The binder covers a patch of a bacterial histidine triad nucleotide-binding protein where a short helical stretch lies beside two loops. It is an 82-residue minibinder that meets this surface mainly with the face of a β-sheet. All structures and binding outcomes here are computational predictions, and none is an experimental measurement.

Target sequence: MCVFCQIIKKQINSEIVYEDEKMMVIKDINPKAPVHLLLFPKRHIESLVTLRLKDRLLIEGLIWKAKSLAEEQGFASNGYKLVLNCGQGAGQVVPHLHLHLLSGADFSKWPV

Starting binder sequence: REYERELKNVSEDKDGDRLVNLYLKDAETGERVASININISKEKKEARIFINGRQVAVIPITGKSLEEIIDEAEEVGKKYLQ

Predicted starting complex, target first:
């Protein structure tokens, strides 16, 4: 059971920003930018590699929620990054599909 | 013309860098007339001020409270509108 599944089951504490039937949004415990949120489906999907066609709307939902949070929290015009790491070779540490929402850092020093 | 601020968010990363997000509103109509974002760098000891997504100023933060920094950014935003 991955750490996100444990958070979804409320077995581990987290700072929950948003939750519905299909997804959860939490603050990253070690934020790399002033805004650093993690958005993930409640269904355990390891990565894009294992994502099935029937589940494609989950990705759409994560992106739309990230856009909505940026507007709600007032940083949309300032700019933000959406990052989805697929696989350990790309830096995915938790084996549960998740989207990073980041804003407010000096992104000019970032590789991308 | 009179404006009111609408503070939306103040966030901080692990290194102490902060982002402050607010709107200026027309005090009479309540309409949002400008977006103000303040990107505060602890290392560089400066705040970059964005009005409607465009960086318009850089101010020093040494010796200033967060409220003082927000006040300065609001004044920058008001001048930008006028």
């Amino acid at each position: 059971m991955c750490v996100f599944c444990q958070i979804i089951k409320k077995q581990i504490n987290s700072e929950i920003v948003y939750e519905d039937e299909k997804m959860m949004v939490i603050k990253d415990i070690n934020p790399k930018a002033p805004v650093h949120l993690l958005l993930f489906p409640k269904r355990h999907i390891e990565s894009l590699v294992t994502l099935r066609l029937k589940d494609r709307l989950l990705i759409e939902g994560l992106i739309w929620k990230a856009k909505s949070l940026a507007e709600e929290q007032g940083f949309a015009s300032n700019g933000y990054k959406l990052v989805l790491n697929c696989g350990q070779g790309a830096g995915q540490v938790v084996p549960h599909l998740h989207l990073h929402l980041l804003s407010g850092a000096d992104f000019s020093k970032w590789p991308v | 013309r009179e404006y009111e601020r609408e503070l939306k968010n103040v966030s901080e990363d692990k290194d102490g860098d902060r982002l402050v997000n607010l709107y200026l509103k027309d005090a009479e109509t309540g309409e949002r007339v400008a977006s103000i974002n303040i990107n505060i760098s602890k290392e560089k000891k400066e705040a970059r001020i964005f009005i409607n997504g465009r960086q318009v100023a850089v101010i020093p933060i040494t010796g200033k409270s967060l409220e003082e920094i927000i006040d300065e950014a609001e004044e920058v935003g008001k001048k930008y509108l006028q």

Each step mutates the running best, which is initially the starting binder.

### Step 1: F50->Y

Binder F50, on strand 4, only grazes target N78. Versus the running best, F50->Y is predicted to bind about equally well and is not kept. Tyrosine makes the same marginal contact, so its hydroxyl appears to add nothing.

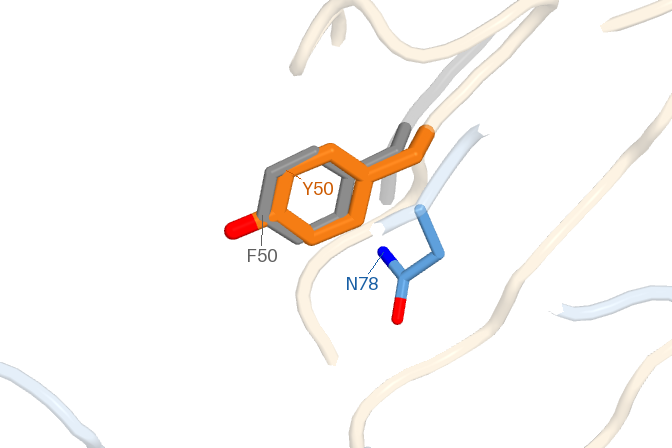
F50->Y beside target N78, with the old side chain gray, the new one orange and the target blue. Here and below, any dashes link polar atoms that lie close in one sampled model; the discussion ignores those that don't recur across predictions.

### Step 2: N39->P

Binder N39, on strand 3, hydrogen-bonds to target N78. N39->P is a predicted loss for binding and is discarded. The variant cannot be placed reliably on the target. Proline lacks a backbone NH and probably distorts the strand.

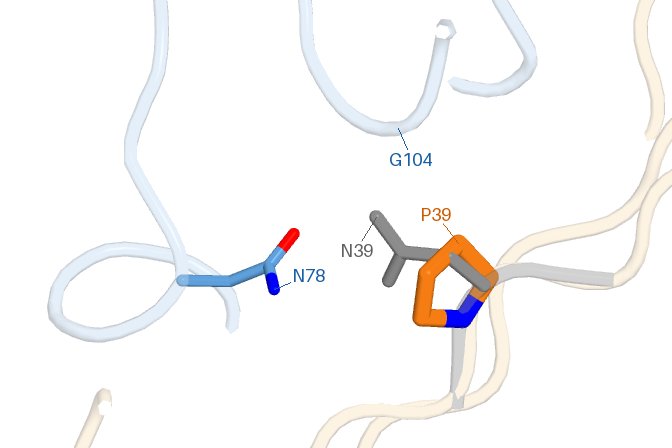
N39->P laid onto the earlier design's pose, with target N78 and G104.

### Step 3: N39->T

N39->T replaces the same partner of target N78 with a β-branched residue. It has essentially no effect on predicted binding, and N39 stays. Threonine only brushes target N78 and G104, suggesting that the hydrogen bond is dispensable when the replacement suits a strand.

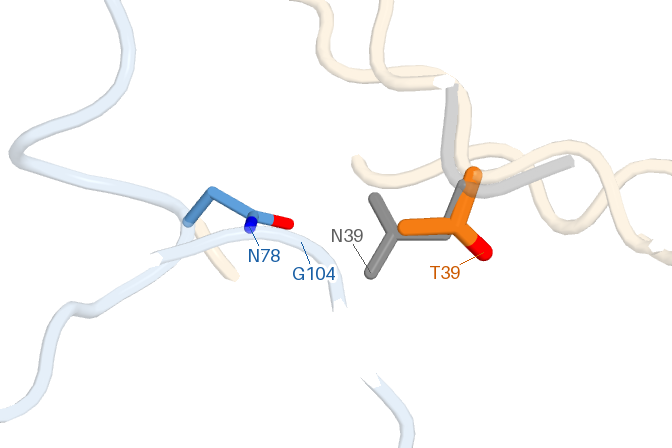
N39->T with target N78 and G104.

### Step 4: Y23->F

Binder Y23, on strand 2, rests against target G74. For Y23->F, the predicted outcome is a gain of affinity, and the mutation is carried forward. The ring still covers G74, so the contacts do not explain the gain. A wholly nonpolar ring may be easier to bury against glycine.

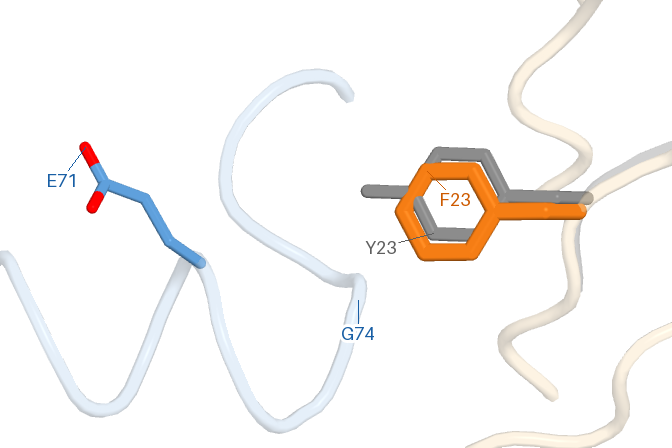
Y23->F with target E71 and G74.

### Step 5: N21->S and N37->M

Binder N21 hydrogen-bonds to the backbone of target Q73 and contacts G74 and F75. Binder N37 hydrogen-bonds to target S77 and the G74 backbone, and lies against N78. The prediction places N21->S with N37->M below the running best.

S21 keeps the Q73 bond and G74 contact, while M37 meets target F75 and N78 without hydrogen bonds. A salt bridge from binder K44 to target D106 also disappears. These losses may outweigh new contacts from binder N9 and L19.

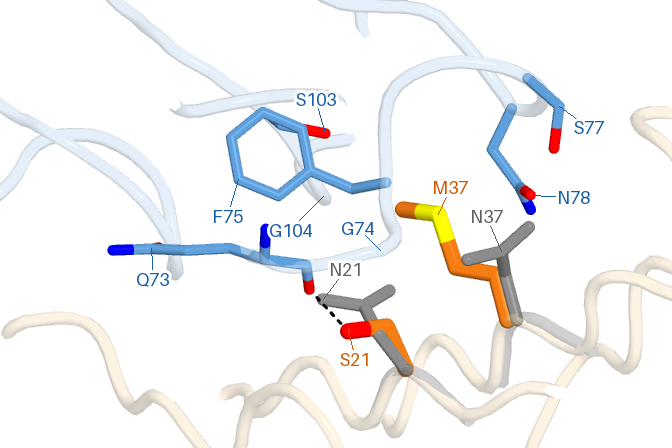
N21->S and N37->M with target Q73, G74, F75, S77 and N78.

### Step 6: K8->M and N52->V

Binder K8, on strand 1, leans on target Q73, and binder loop residue N52 skims target S77. Versus the running best, K8->M with N52->V is predicted to bind far worse. No dependable pose emerges, and the effects of the two hydrophobic replacements cannot be separated.

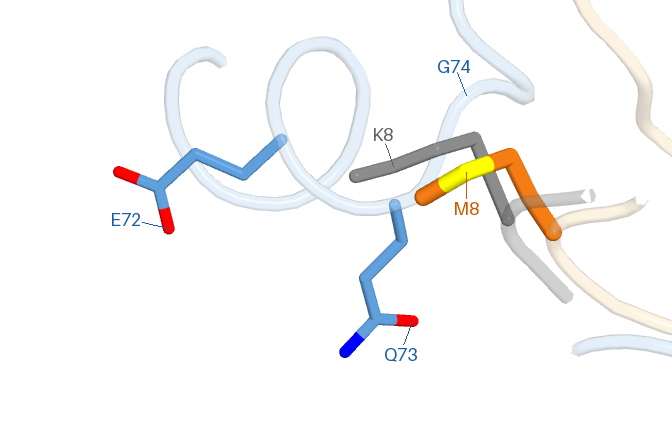
K8->M with target E72, Q73 and G74.

### Step 7: S11->V and K14->Y

Binder S11, on strand 1, contacts target P34. In the following loop, K14 forms a backbone-to-backbone hydrogen bond with target P31 and touches K32. Together, S11->V and K14->Y are a large predicted loss for binding. The pose is uncertain, but either mutation could disturb the fit along this target loop.

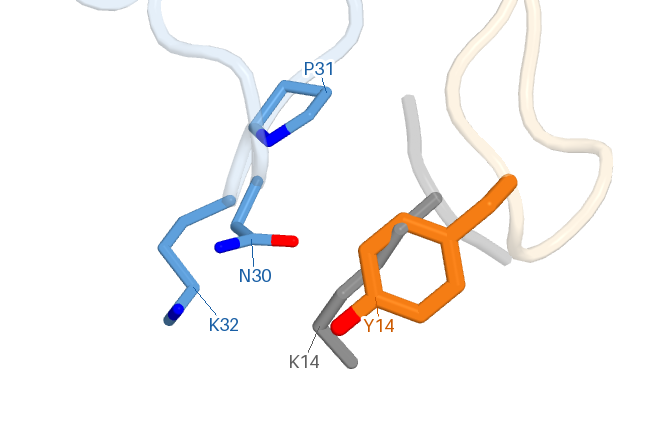
K14->Y with target N30, P31 and K32.

### Step 8: F50->R

F50->R puts a charge where the binder's ring just reaches target N78. It greatly weakens predicted binding and leaves no well-defined complex. So slight a contact does not account for this, although repulsion from nearby binder R48 might.

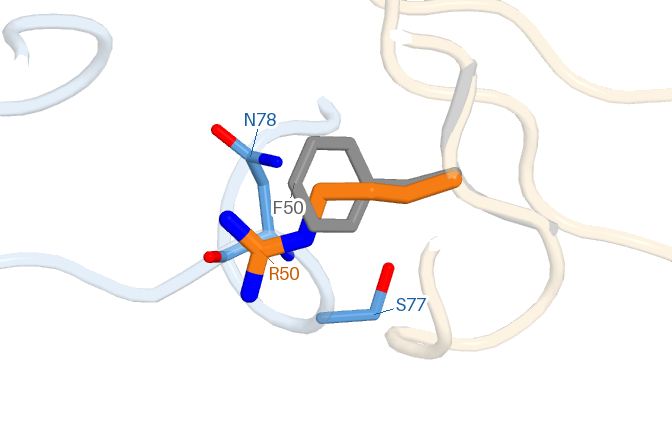
F50->R superimposed on the earlier design's pose, with target S77 and N78.

### Step 9: D13->M and S35->Y

Binder D13, on strand 1, lies against target P31, A33 and P34, while binder S35, on strand 3, hydrogen-bonds to target S77. The predicted outcome of D13->M with S35->Y is a large loss of affinity. The new contacts cannot be assigned, but either larger side chain could crowd the interface.

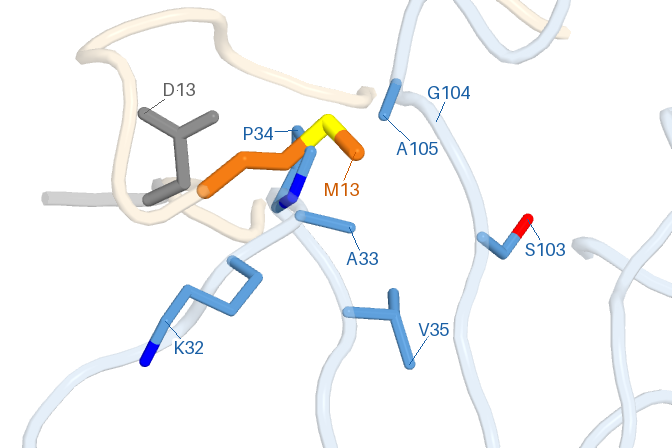
D13->M laid onto the earlier design's pose, with target K32 to V35 and S103 to A105.

### Step 10: K8->S and E12->W

On binder strand 1, K8 contacts target Q73, and E12 lightly touches target P31 and P34. Modelling places K8->S with E12->W far below the running best, with no reliable pose. Both variants lacking K8 fare badly, but each carries a second mutation that could be responsible.

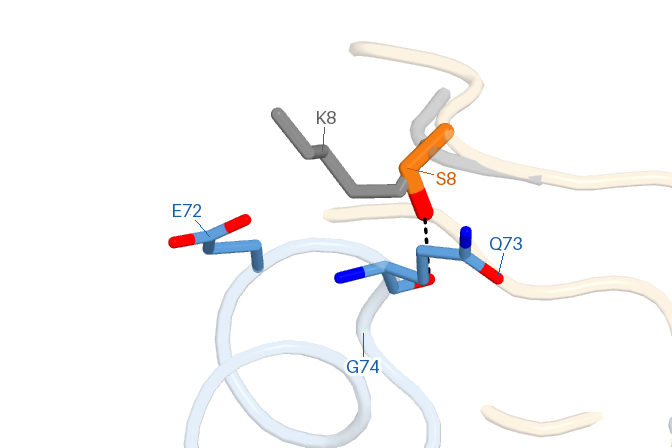
K8->S with target E72, Q73 and G74.

### Step 11: L19->M

Binder L19, on strand 2, sits against target P34, S103 and G104. Versus the running best, L19->M is predicted to bind better and is adopted. Methionine keeps those contacts and also reaches target F75 and N78. Its longer, flexible chain plausibly fills more of the space between loops and helix, offsetting the loss of binder N37's bond to target S77.

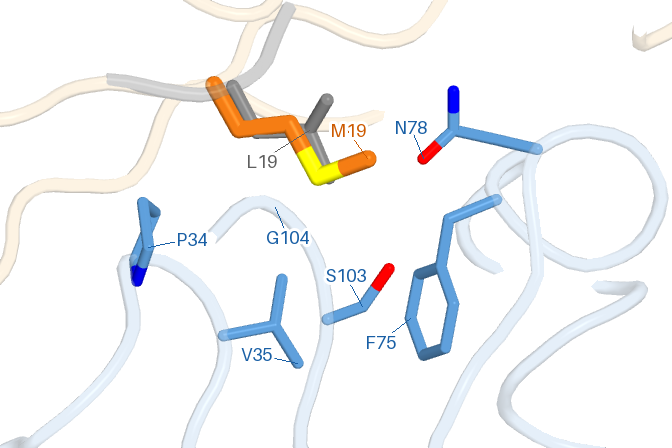
L19->M with target P34, V35, F75, N78, S103 and G104.

### Step 12: S11->Y

S11->Y enlarges a small binder residue that abuts target P34. It is a large predicted loss for binding, and the binder's placement becomes uncertain. There may be too little room for the ring and its hydroxyl beside binder M19.

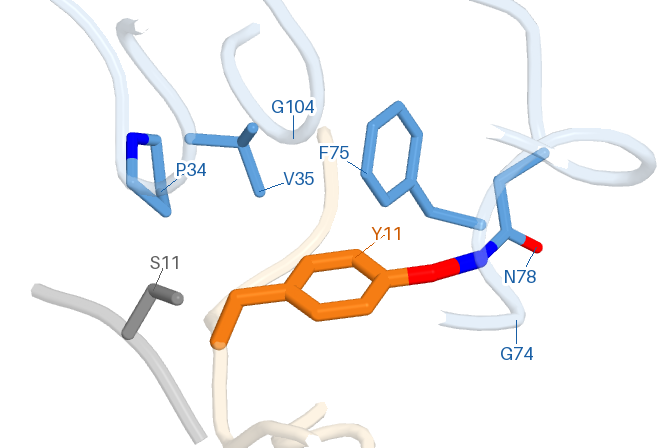
S11->Y with target P34, V35, G74, F75, N78 and G104.

### Step 13: R18->K and F50->V

Binder R18 and F50 make only glancing contacts, with target P34 and N78 respectively. R18->K with F50->V improves predicted binding, and both are kept. The new side chains remain marginal, but binder N37 regains its bond to target S77 and adds one to the N78 backbone. The benefit may therefore be indirect, and neither mutation can be credited alone.

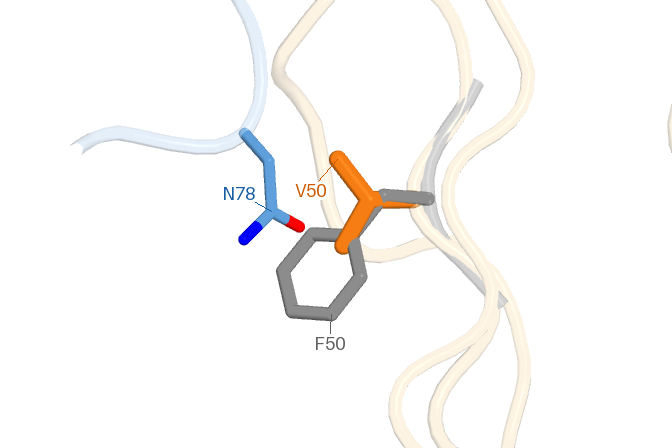
F50->V with target N78.

### Step 14: F23->H and R48->F

Binder F23 covers target G74, and binder R48, on strand 4, grazes target A105. For F23->H with R48->F, the predicted outcome is a loss of affinity. H23 scarcely reaches G74, F48 has no persistent target contact, and binder K8 leaves target Q73. Poorer cover of the glycine is a plausible cause, though R48->F may contribute.

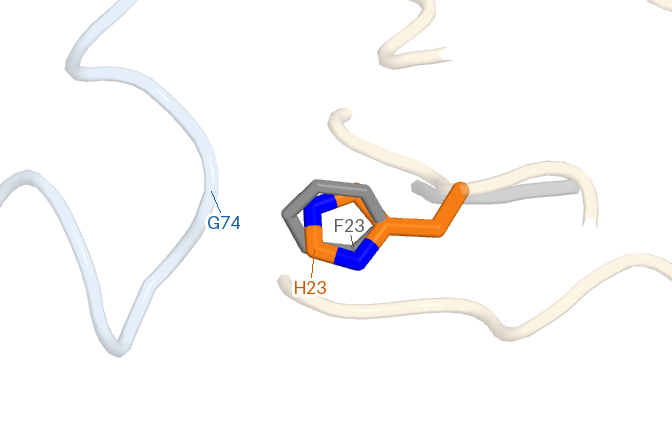
F23->H with target G74.

### Step 15: K18->M and N37->L

Binder K18 brushes target P34, while binder N37 hydrogen-bonds to target S77 and the backbones of G74 and N78. The computed result puts K18->M with N37->L far below the running best, without a trustworthy pose. Leucine resembles asparagine in size but cannot form those bonds, a likely factor that this pair does not isolate.

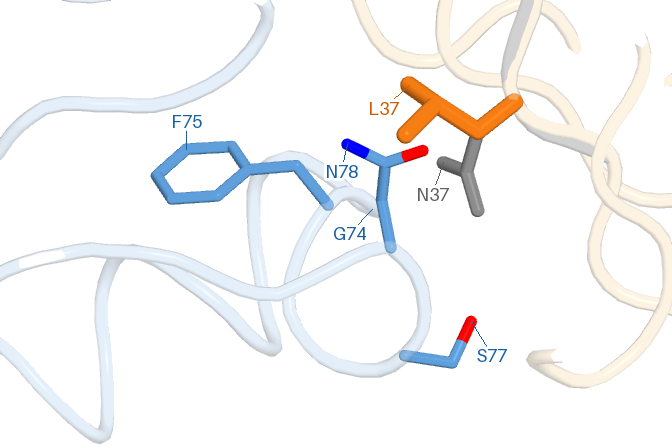
N37->L superimposed on the earlier design's pose, with target G74, F75, S77 and N78.

### Step 16: D13->S and M19->L

Binder D13 contacts target P31, A33 and P34, and binder M19 spans target P34, F75, N78, S103 and G104. Versus the running best, D13->S with M19->L is predicted to bind better. Both are carried forward, restoring the original leucine.

S13 gives up target P31, and L19 gives up target F75 and N78. Binder K8 withdraws from target Q73 and G74, while binder N9 trades packing against Q73 for a hydrogen bond to its backbone. Strand 1 may be seated better. Since methionine was favored earlier, serine is the likelier contributor, but it is not tested alone.

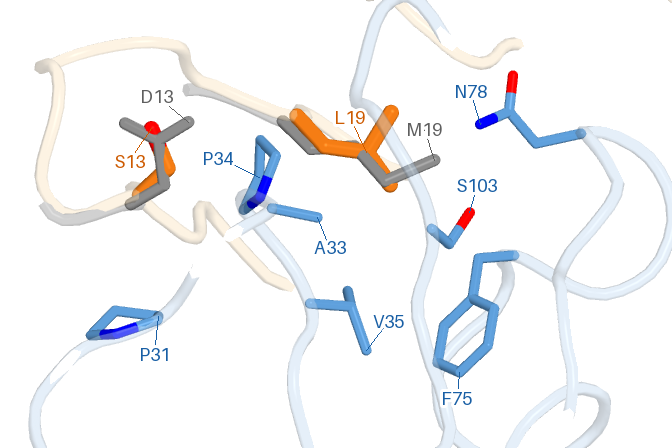
D13->S and M19->L with target P31, A33, P34, V35, F75, N78 and S103.

### Step 17: S11->F and S13->D

Binder S11 and S13 both touch target P34, and S13 also meets target A33. S11->F with S13->D is roughly binding-neutral in the prediction, so both serines stay. F11 reaches target P34, V35, Q73 and F75, while D13 recovers target P31. An aromatic ring can thus fit at position 11 in this background, and the two mutations may offset each other.

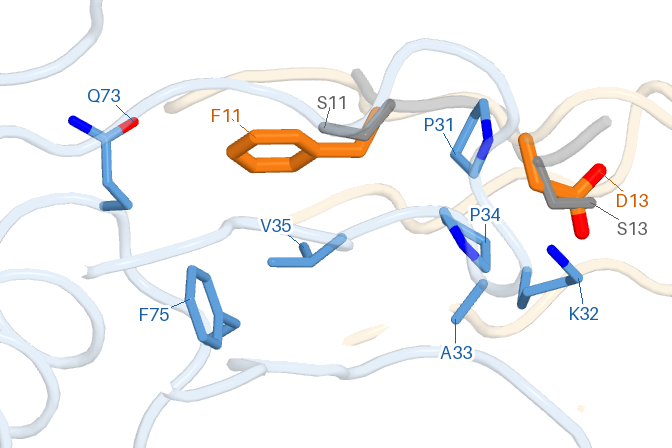
S11->F and S13->D with target P31 to V35, Q73 and F75.

### Step 18: E12->V and N37->Q

Binder E12 skims target P31, A33 and P34, and binder N37 holds its bonds to target G74, S77 and N78. E12->V with N37->Q sharply weakens predicted binding, leaving the pose unresolved. Glutamine's extra methylene may push the amide past its partners, although an effect of E12->V cannot be excluded.

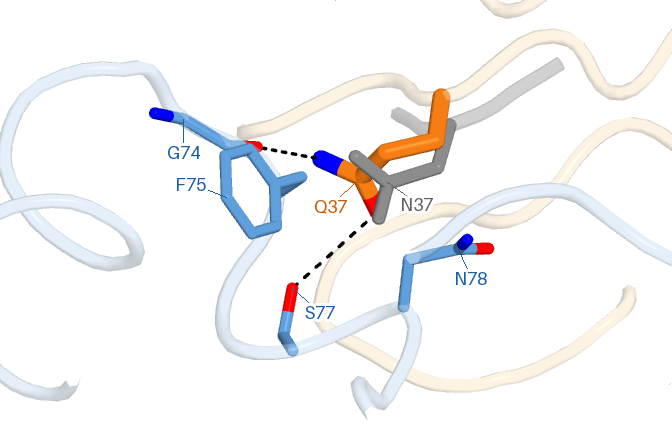
N37->Q with target G74, F75, S77 and N78.

### Step 19: S35->N and N39->H

Binder S35 and N39 hydrogen-bond to target S77 and N78 respectively. The prediction ranks S35->N with N39->H below the running best. Both bonds survive, N35 adds one to the target G74 backbone, and H39 touches target G104. However, binder N9 and N37 lose their bonds to target Q73 and S77 respectively, and binder N21 leaves target F75. Local gains appear to come at the expense of the surrounding fit.

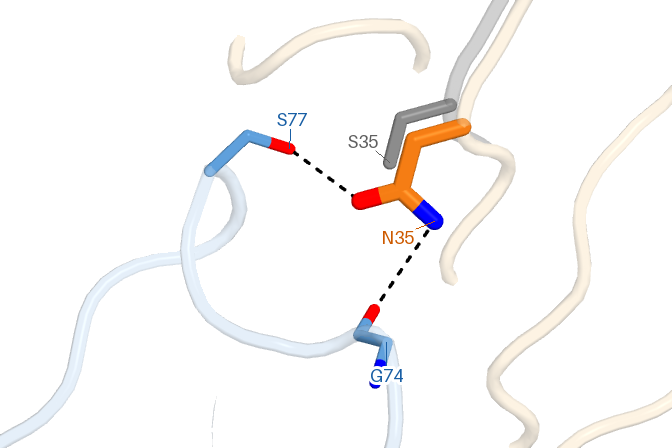
S35->N with target G74 and S77.

### The best design and what the target favors

The best design overall comes from step 16. It carries D13->S, R18->K, Y23->F and F50->V, has a confidently modelled interface, and is predicted to bind far better than the start.

Final binder sequence: REYERELKNVSESKDGDKLVNLFLKDAETGERVASININISKEKKEARIVINGRQVAVIPITGKSLEEIIDEAEEVGKKYLQ

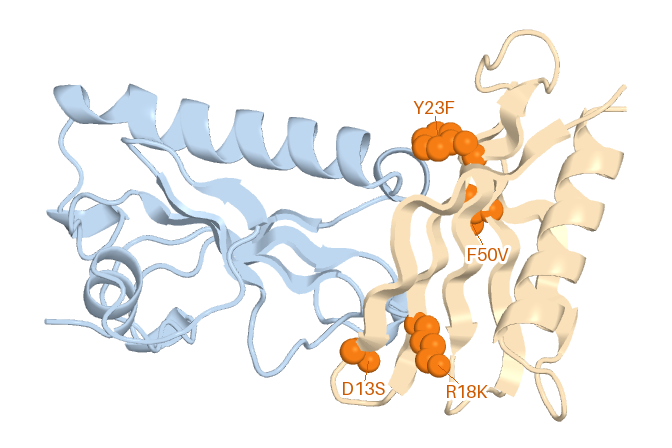
The whole final complex, with the target pale blue, the binder pale orange and the side chains that differ from the start as orange spheres.

Against the target's helical stretch, the predictions favor short polar side chains on strand 3. Binder N37 bonds to target G74, S77 and N78, flanked by binder S35 and N39, with threonine also tolerated at 39. Every replacement of N37 fares worse, though always alongside another mutation. Nearby, binder N9 bonds to the target Q73 backbone, binder N21 contacts target G74 and F75, and a nonpolar ring at binder position 23 is favored over the glycine.

Against the target's loops, the favored arrangement is leucine or methionine at binder position 19, between target P34, S103 and G104, with small residues at binder positions 11 and 13. Phenylalanine at 11 is tolerated together with D13. The backbone of binder K14 pairs with target P31, and binder K44 forms a salt bridge with target D106.

The predictions argue against proline at binder position 39, arginine at 50 and, at least beside M19, tyrosine at 11. They also disfavor adding contacts at the cost of the hydrogen bonds around binder N37.